Q: How does a binder grip a site where aromatic and aliphatic side chains lie among acidic ones? It has to cover the greasy surface without leaving buried charges unpaired. The target here is a Vibrio dehydrogenase, and the binder is a nanobody.

The target sequence is: MSYNAQEQAVIDTVNYYITGVESKKDAKENIEKAFYSSTNLHSVGADGTLEFLPRDALVQYVTGDMPETIGEILAVEVINDMALVKVRLILKEFDFFDYLTLLKLDSGWKIVSKTFTIIDK

The starting nanobody is: EVQLLESGGGEVQPGGSLRLSCAASGFFSSLKVMSWYRQAPGKQREWVSTIVGPYWIIYAESVKGRFTISRDNAKNTLYLQMSSLRAEDTAVYYCAATEDLRALPFPFKESSFAYWGQGTLVTVKP

Backbone model:
Amino acid sequence: MSYNAQEQAVIDTVNYYITGVESKKDAKENIEKAFYSSTNLHSVGADGTLEFLPRDALVQYVTGDMPETIGEILAVEVINDMALVKVRLILKEFDFFDYLTLLKLDSGWKIVSKTFTIIDK
Amino acid sequence: EVQLLESGGGEVQPGGSLRLSCAASGFFSSLKVMSWYRQAPGKQREWVSTIVGPYWIIYAESVKGRFTISRDNAKNTLYLQMSSLRAEDTAVYYCAATEDLRALPFPFKESSFAYWGQGTLVTVKP
Repeated sequence: MSYNAQEQAVIDTVNYYITGVESKKDAKENIEKAFYSSTNLHSVGADGTLEFLPRDALVQYVTGDMPETIGEILAVEVINDMALVKVRLILKEFDFFDYLTLLKLDSGWKIVSKTFTIIDK
Repeated sequence: EVQLLESGGGEVQPGGSLRLSCAASGFFSSLKVMSWYRQAPGKQREWVSTIVGPYWIIYAESVKGRFTISRDNAKNTLYLQMSSLRAEDTAVYYCAATEDLRALPFPFKESSFAYWGQGTLVTVKP
């Protein structure tokens, strides 16, 4: 797939996240490169309430015994200094699907929101 | 409906080991997230460890390296292998489970778990 320069810059940022999850190596550094520091991860909890997870909770998942995971970018949309990226994280028994929103800051593209869901296989 | 029953508690010397079991009746294979919790006398119940599916395992920092969670689908049983036991591990240990993968987010809220056992007492002697 061919991406223009803006799309590729967004993809490069999201790939730090994917690399952090896939390799586990330098997970904290890669997640920090991808996510703005105050970013929360949002989902619907098992009790039906809105869950708020700080960025650093993702580091805890990845550095635990998180199973082998393969990341896949499904869609990229860039409008000026804003982007939306859809990601699938593929695990043996379930998938995560992420909607990531990014903003282009003076320091580069950063993920500023993640909303995700879990699909059982 | 799933029913959970813990066993394997008892008295042990400091540095000793115990294996707790949580036998499930009903649809064990449908249980996606399973956890151990514990409650020491006069304290709030606290999370110990979680297993998601057969392979994804997370531990509380206080037990990491000493406790091992596992599940055996053929025996419909969740296990907690405890070693290097300390006085502060004295508690009633509970197993909890749910079919709902949305229980994954930290801090593994108790309200996310549909099924609970009645507990088994572990006492680490002074």

A: Every structure and binding effect here comes from computation, not measurement. Numbering runs sequentially along each chain, not by an antibody scheme. Swaps are always in the binder, and each variant is built on the incumbent, the best design so far.

Q: Imagine the starting design with Y55K, D100E, L101V and L104T. How does its affinity compare?

A: Predicted affinity is far lower. Originally, Y55 in CDR2 touches target K92, while in CDR3 D100 meets target A46 and both leucines cover target F94 and I118. The variant has no reliable placement. Shrinking the leucines may uncover that hydrophobic patch, though no swap is isolated.

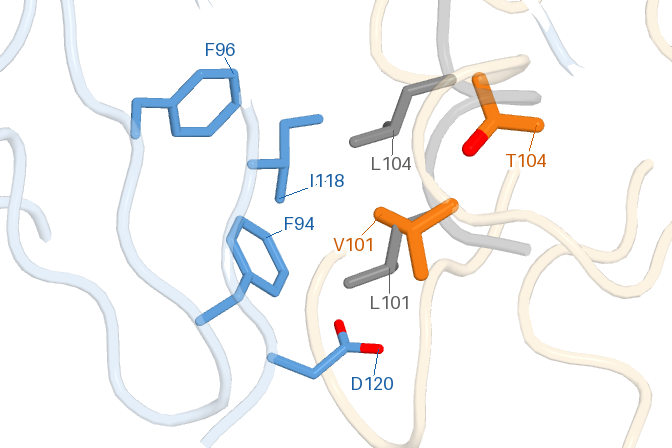
L104T and L101V are shown near target F94, F96, I118 and D120, with old side chains gray, new ones orange and target residues blue. Here and below, any dashes link polar atoms that lie close in one sampled model; the discussion ignores those that don't recur across predictions.

Q: True or false: L101I, R102Y, L104W and S111H together boost affinity.

A: False; computed affinity drops sharply. Besides altering both leucines, this replaces R102, which lies along target V44, G45 and A46, and S111, which hydrogen-bonds to target D47. The new contacts are uncertain, but the added rings may crowd the loop.

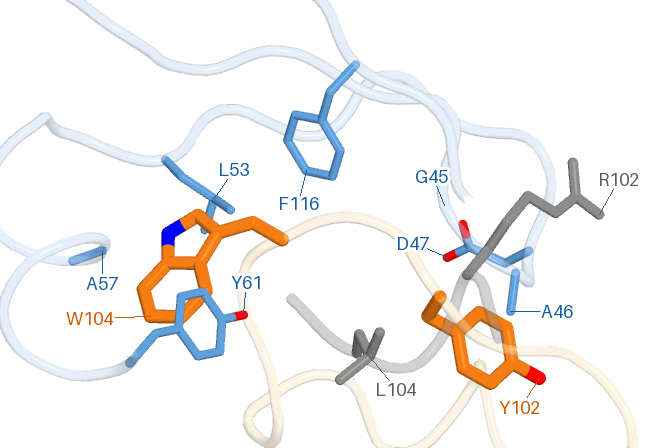
L104W and R102Y are overlaid on the incumbent's pose near target G45, A46, Y61 and F116.

Q: Would you keep a W56F variant or drop it?

A: Drop it; predicted binding suffers. W56 in CDR2 nestles among target Y61, M66, P67, L91, F94 and F96. Phenylalanine retains all but F96, suggesting that this hydrophobic pocket needs the larger ring to fill it.

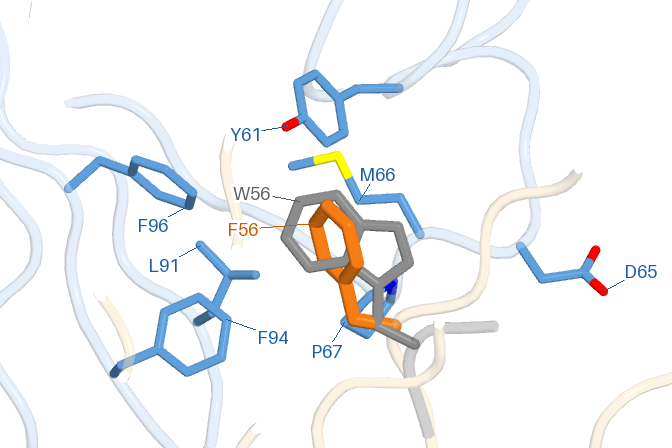
W56F is shown among target Y61, M66, P67, F94 and F96.

Q: With W56F and A103M together, does the binder hold on as well as before?

A: No, it is predicted to hold far less well. A103 in CDR3 only grazes target A46, and the variant finds no convincing fit. Since W56F alone costs less, methionine seems to add harm, perhaps through its bulk.

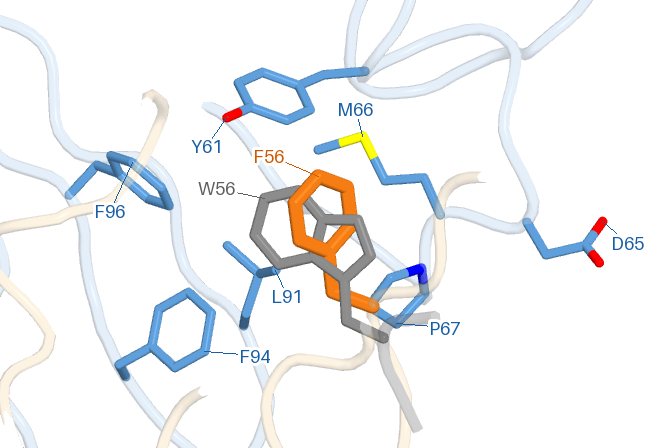
W56F is shown beside target Y61, L91, F94 and F96.

Q: I need a binder at least as good as the incumbent. Does W56I with I57D clear that bar?

A: No, its modelled binding falls short. The pocket loses its tryptophan, and a carboxylate replaces I57, whose backbone hydrogen-bonds to that of target D65. Poorer filling and charge repulsion are plausible, but the new geometry is unresolved.

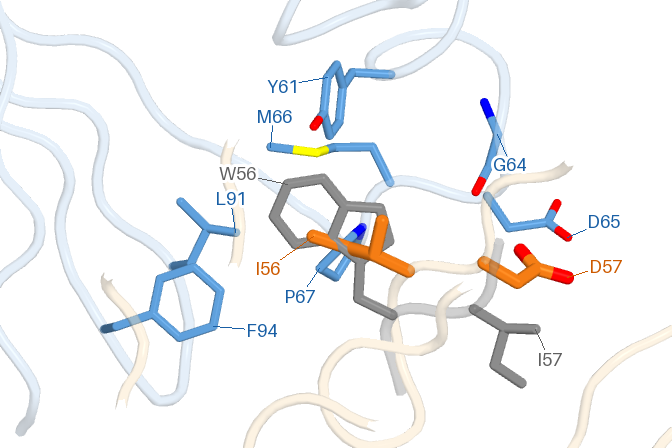
W56I and I57D are shown near target Y61, D65, M66 and F94.

Q: Is combining Y55R, W56D, D100L and R102M bad news for binding?

A: Yes, very bad news in the prediction. The original residues touch target K92, the hydrophobic pocket and the V44 to A46 stretch. No dependable complex emerges, and putting a charge in tryptophan's place is one likely cost.

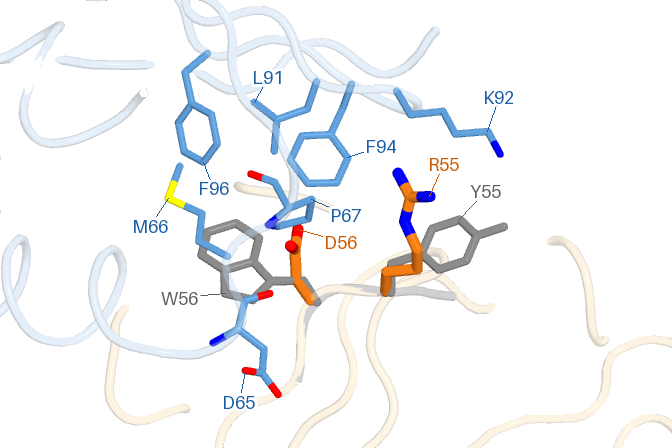
W56D and Y55R are overlaid on the incumbent's pose near target M66, K92 and F94.

Q: Suppose the only difference is A114D. How does affinity compare?

A: Expected affinity is roughly unchanged. Neither alanine nor aspartate at this CDR3 position makes lasting contact with the target, and the starting design remains the incumbent.

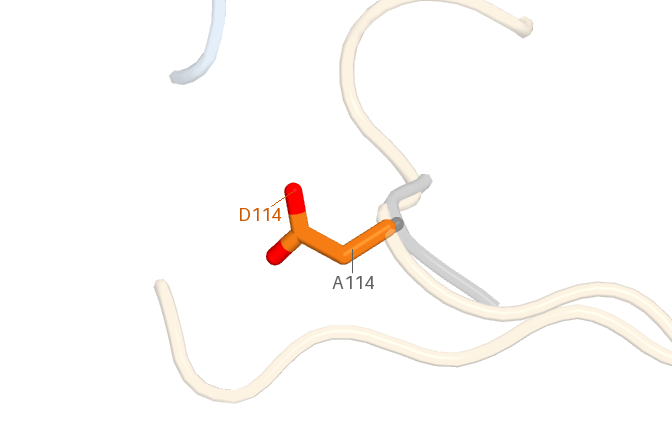
A114D is shown with no target residue close enough to draw.

Q: True or false: L101I with L104D raises affinity.

A: False; predicted affinity falls steeply. L101 rests against target F94, I118 and D120, and L104 against target F94, F96 and I118. The variant cannot be placed confidently. Aspartate probably suits that greasy surface poorly, though isoleucine's different branching may also matter.

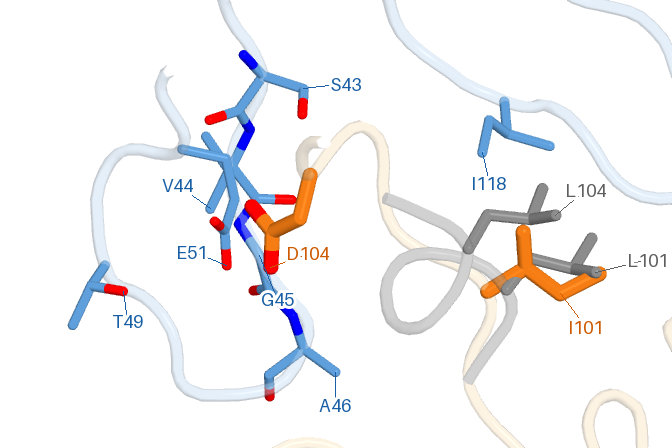
L101I and L104D are overlaid on the incumbent's pose near target V44, E51 and I118.

Q: Would you keep or drop R102Y on its own?

A: Drop it; computed binding suffers badly. Arginine runs along target V44, G45 and A46 without a salt bridge, while tyrosine yields no trustworthy arrangement. A slender, flexible chain may fit where a ring cannot, and positive charge may suit the acidic surroundings.

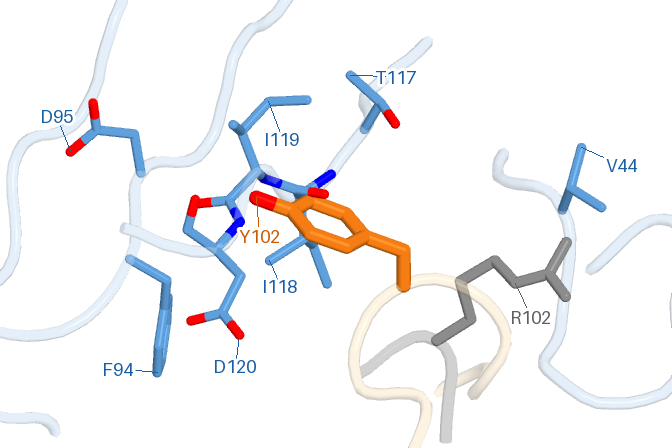
R102Y is overlaid on the incumbent's pose near target V44, F94, I118 and D120.

Q: Does a variant with I57T and F106Y hold on as well?

A: Yes, and better by prediction, so it becomes the incumbent. T57 hydrogen-bonds to target D65, where isoleucine paired backbone to backbone. Y106 keeps the packing and backbone hydrogen bond with target Y61 but leaves Q60. A small polar residue may be more comfortable beside D65, although neither swap can be credited alone.

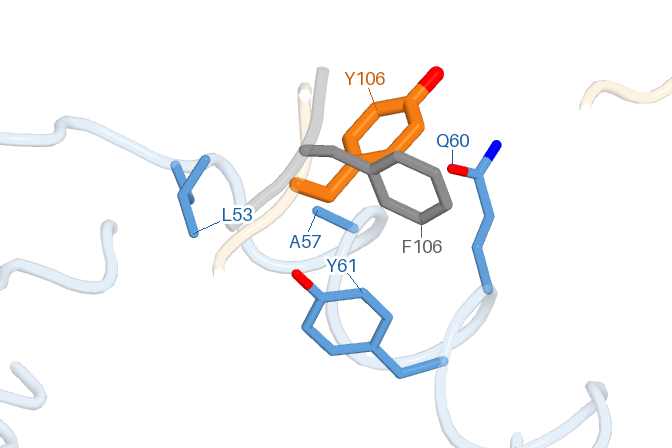
F106Y is shown with target L53, A57, Q60 and Y61.

Q: Does adding D100E and R102L at least match this new incumbent?

A: No, it falls far short in predicted binding. D100 and R102 both meet the target around A46, and their replacements give no settled pose. Leucine lacks arginine's reach and charge, which may matter, but the longer acid could contribute too.

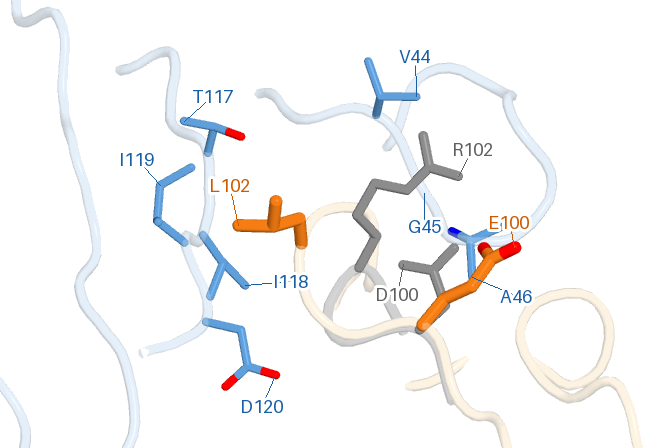
R102L and D100E are overlaid on the incumbent's pose near target V44, G45 and A46.

Q: Are V52T, T57K, E99T and A114D together bad news?

A: Yes, binding is expected to be much weaker. V52 leans on target F94 and T57 bonds to target D65, whereas E99 and A114 have no stable partners on the target. That makes the two CDR2 swaps the likelier causes, though the variant's contacts are unknown.

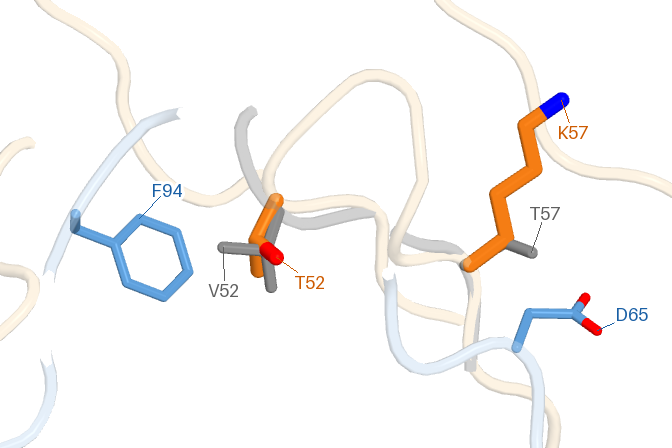
V52T and T57K are overlaid on the incumbent's pose near target D65 and F94.

Q: Picture the incumbent with D100L, L101K, L104V and Y106R. Where does affinity land?

A: Far lower, as modelled. These CDR3 positions touch target A46, F94, I118 and Y61, among others, and no credible fit remains. Trading leucine and tyrosine for charged side chains may spoil the hydrophobic packing.

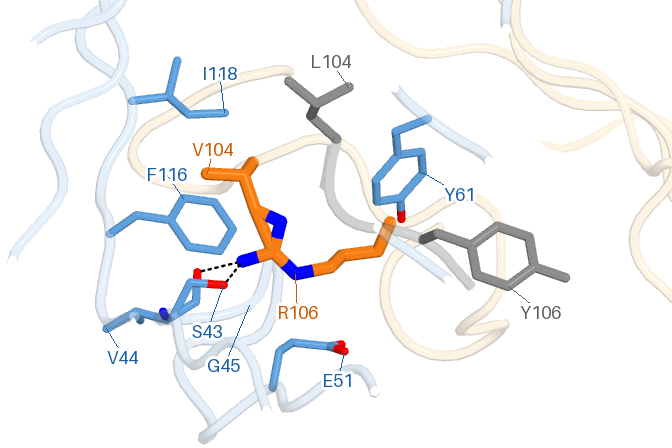
Y106R and L104V are shown near target E51, Y61, F116 and I118.

Q: True or false: R102D alone improves affinity.

A: False; computed affinity goes down a long way. Arginine's contacts with target V44 to A46 give way to an uncertain placement. Both aspartate and tyrosine fare badly here, which suggests that arginine's shape, charge or both are important.

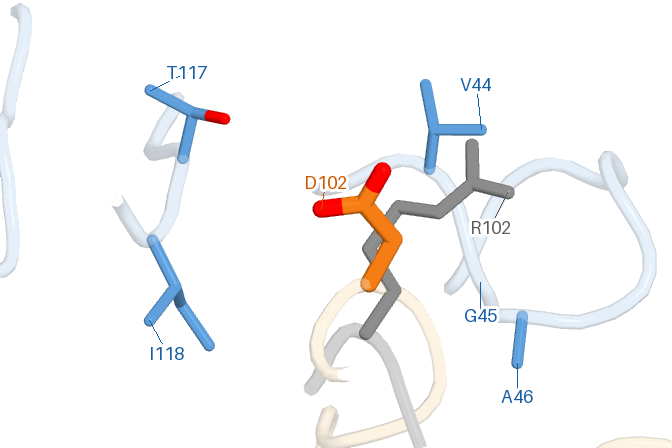
R102D is overlaid on the incumbent's pose near target V44, G45 and A46.

Q: Keep or drop a variant with K32P, L101D, Y106F and P107D?

A: Drop it; predicted binding suffers greatly. K32 in CDR1 forms a salt bridge with target D120, which L101 also touches. Y106 sits against target Y61, and P107 brushes target E51. The variant's pose is unclear, but it removes a positive charge, adds acids near acids and may reshape the loops through its proline changes.

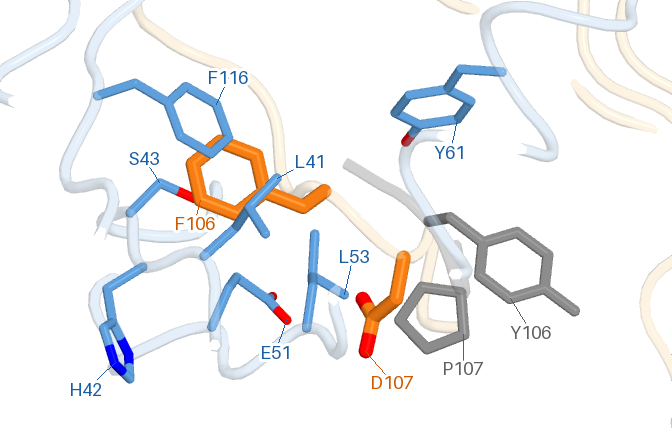
Y106F and P107D are overlaid on the incumbent's pose near target S43, E51, L53 and Y61.

Q: With M34L, G53K, P54E and I58L, is the hold as good as before?

A: Yes, and predicted to be far better, making this the incumbent. G53 has no steady contact, but K53 forms a salt bridge with target D120, hydrogen-bonds to the target's E93 backbone and lies against E93 and F94. Binder E54 and Y55 gain backbone hydrogen bonds to that same E93, while S111 loses some packing against target D47. L58 touches target Y61 as isoleucine does, and position 34 stays off the interface. Lysine offers an attractive explanation, but the four swaps arrive together.

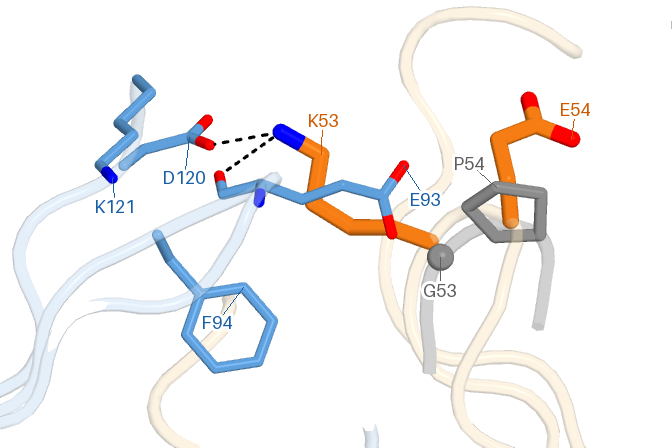
G53K and P54E are shown with target E93, F94, D120 and K121.

Q: Does A114D, made on this incumbent, clear the bar?

A: Yes, it surpasses it in predicted binding and is carried forward. D114 still has no steady target contact, but CDR3 shifts elsewhere. The backbone hydrogen bond to target Y61 passes from L104 to P105, which also meets target I118, and Y106 trades packing against Y61 for a hydrogen bond to target S43. The effect looks indirect, and the contacts don't explain why the same swap is neutral in the starting design.

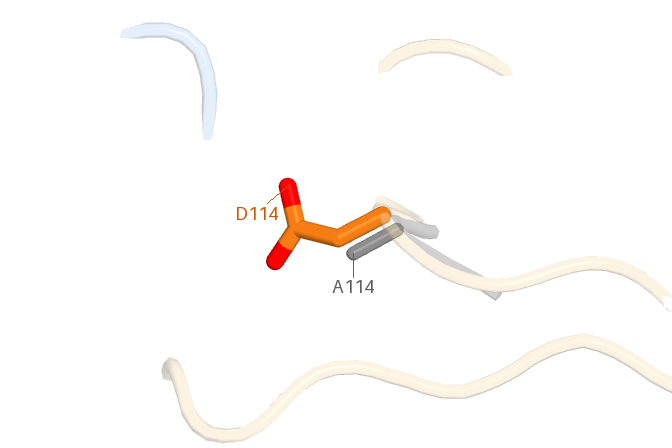
A114D is shown with no target residue within drawing range.

Q: Is the combination K53G, E54P, Y55D and Y106F bad news?

A: Yes, modelled binding is far weaker. G53 loses lysine's bonds to target E93 and D120, and P54 touches E93 without the backbone hydrogen bond. D55 gives up target K92 and E93, merely skimming D65 and P67. F106 loses the bond to target S43 and returns to Y61. The dismantled polar network probably matters, though the blame cannot be divided.

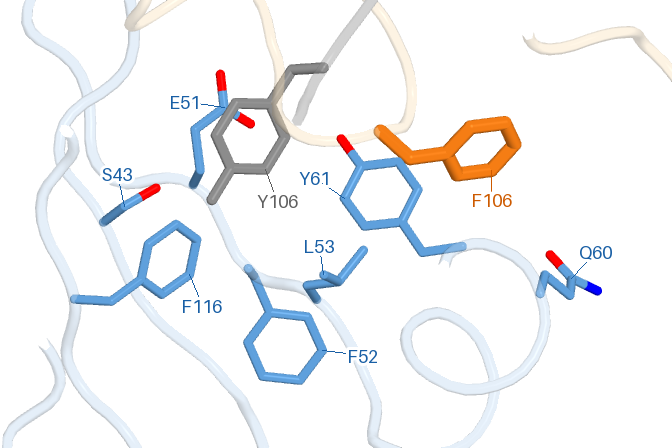
Y106F is shown among target S43, E51, F52, L53 and Y61.

Q: Which design comes out best overall?

A: The one carrying M34L, G53K, P54E, I57T, I58L, F106Y and A114D. It is predicted to bind far better than the start, with a confidently modelled interface.

Its sequence is: EVQLLESGGGEVQPGGSLRLSCAASGFFSSLKVLSWYRQAPGKQREWVSTIVKEYWTLYAESVKGRFTISRDNAKNTLYLQMSSLRAEDTAVYYCAATEDLRALPYPFKESSFDYWGQGTLVTVKP

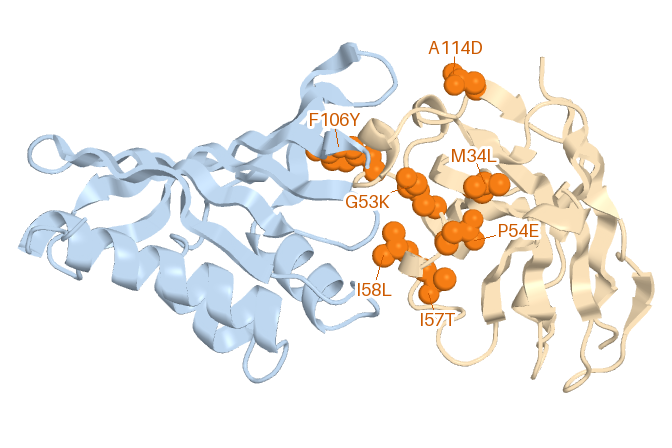
The whole final complex is shown with the target pale blue, the binder pale orange and side chains that differ from the start as orange spheres.

Q: What does this target want from a binder?

A: The predictions favor a hydrophobic centre, with tryptophan at binder position 56 filling the pocket around target Y61, M66 and F96, and V52, L101 and L104 covering the target's F94 and I118 patch. Position 102 favors arginine, lying along target V44 and G45.

Around that centre, they favor polar partners: K32 and K53 for target D120, E54 and Y55 for target E93, T57 for target D65, and Y106 for target S43. D114 helps in the improved background without steady contact. Only positions 56, 102 and 114 are tested singly, so the other preferences rest on contacts and grouped swaps.

The predictions argue against shrinking W56, replacing R102, putting charges in place of L101 or L104, and stripping CDR2 of its bonds to target E93 and D120.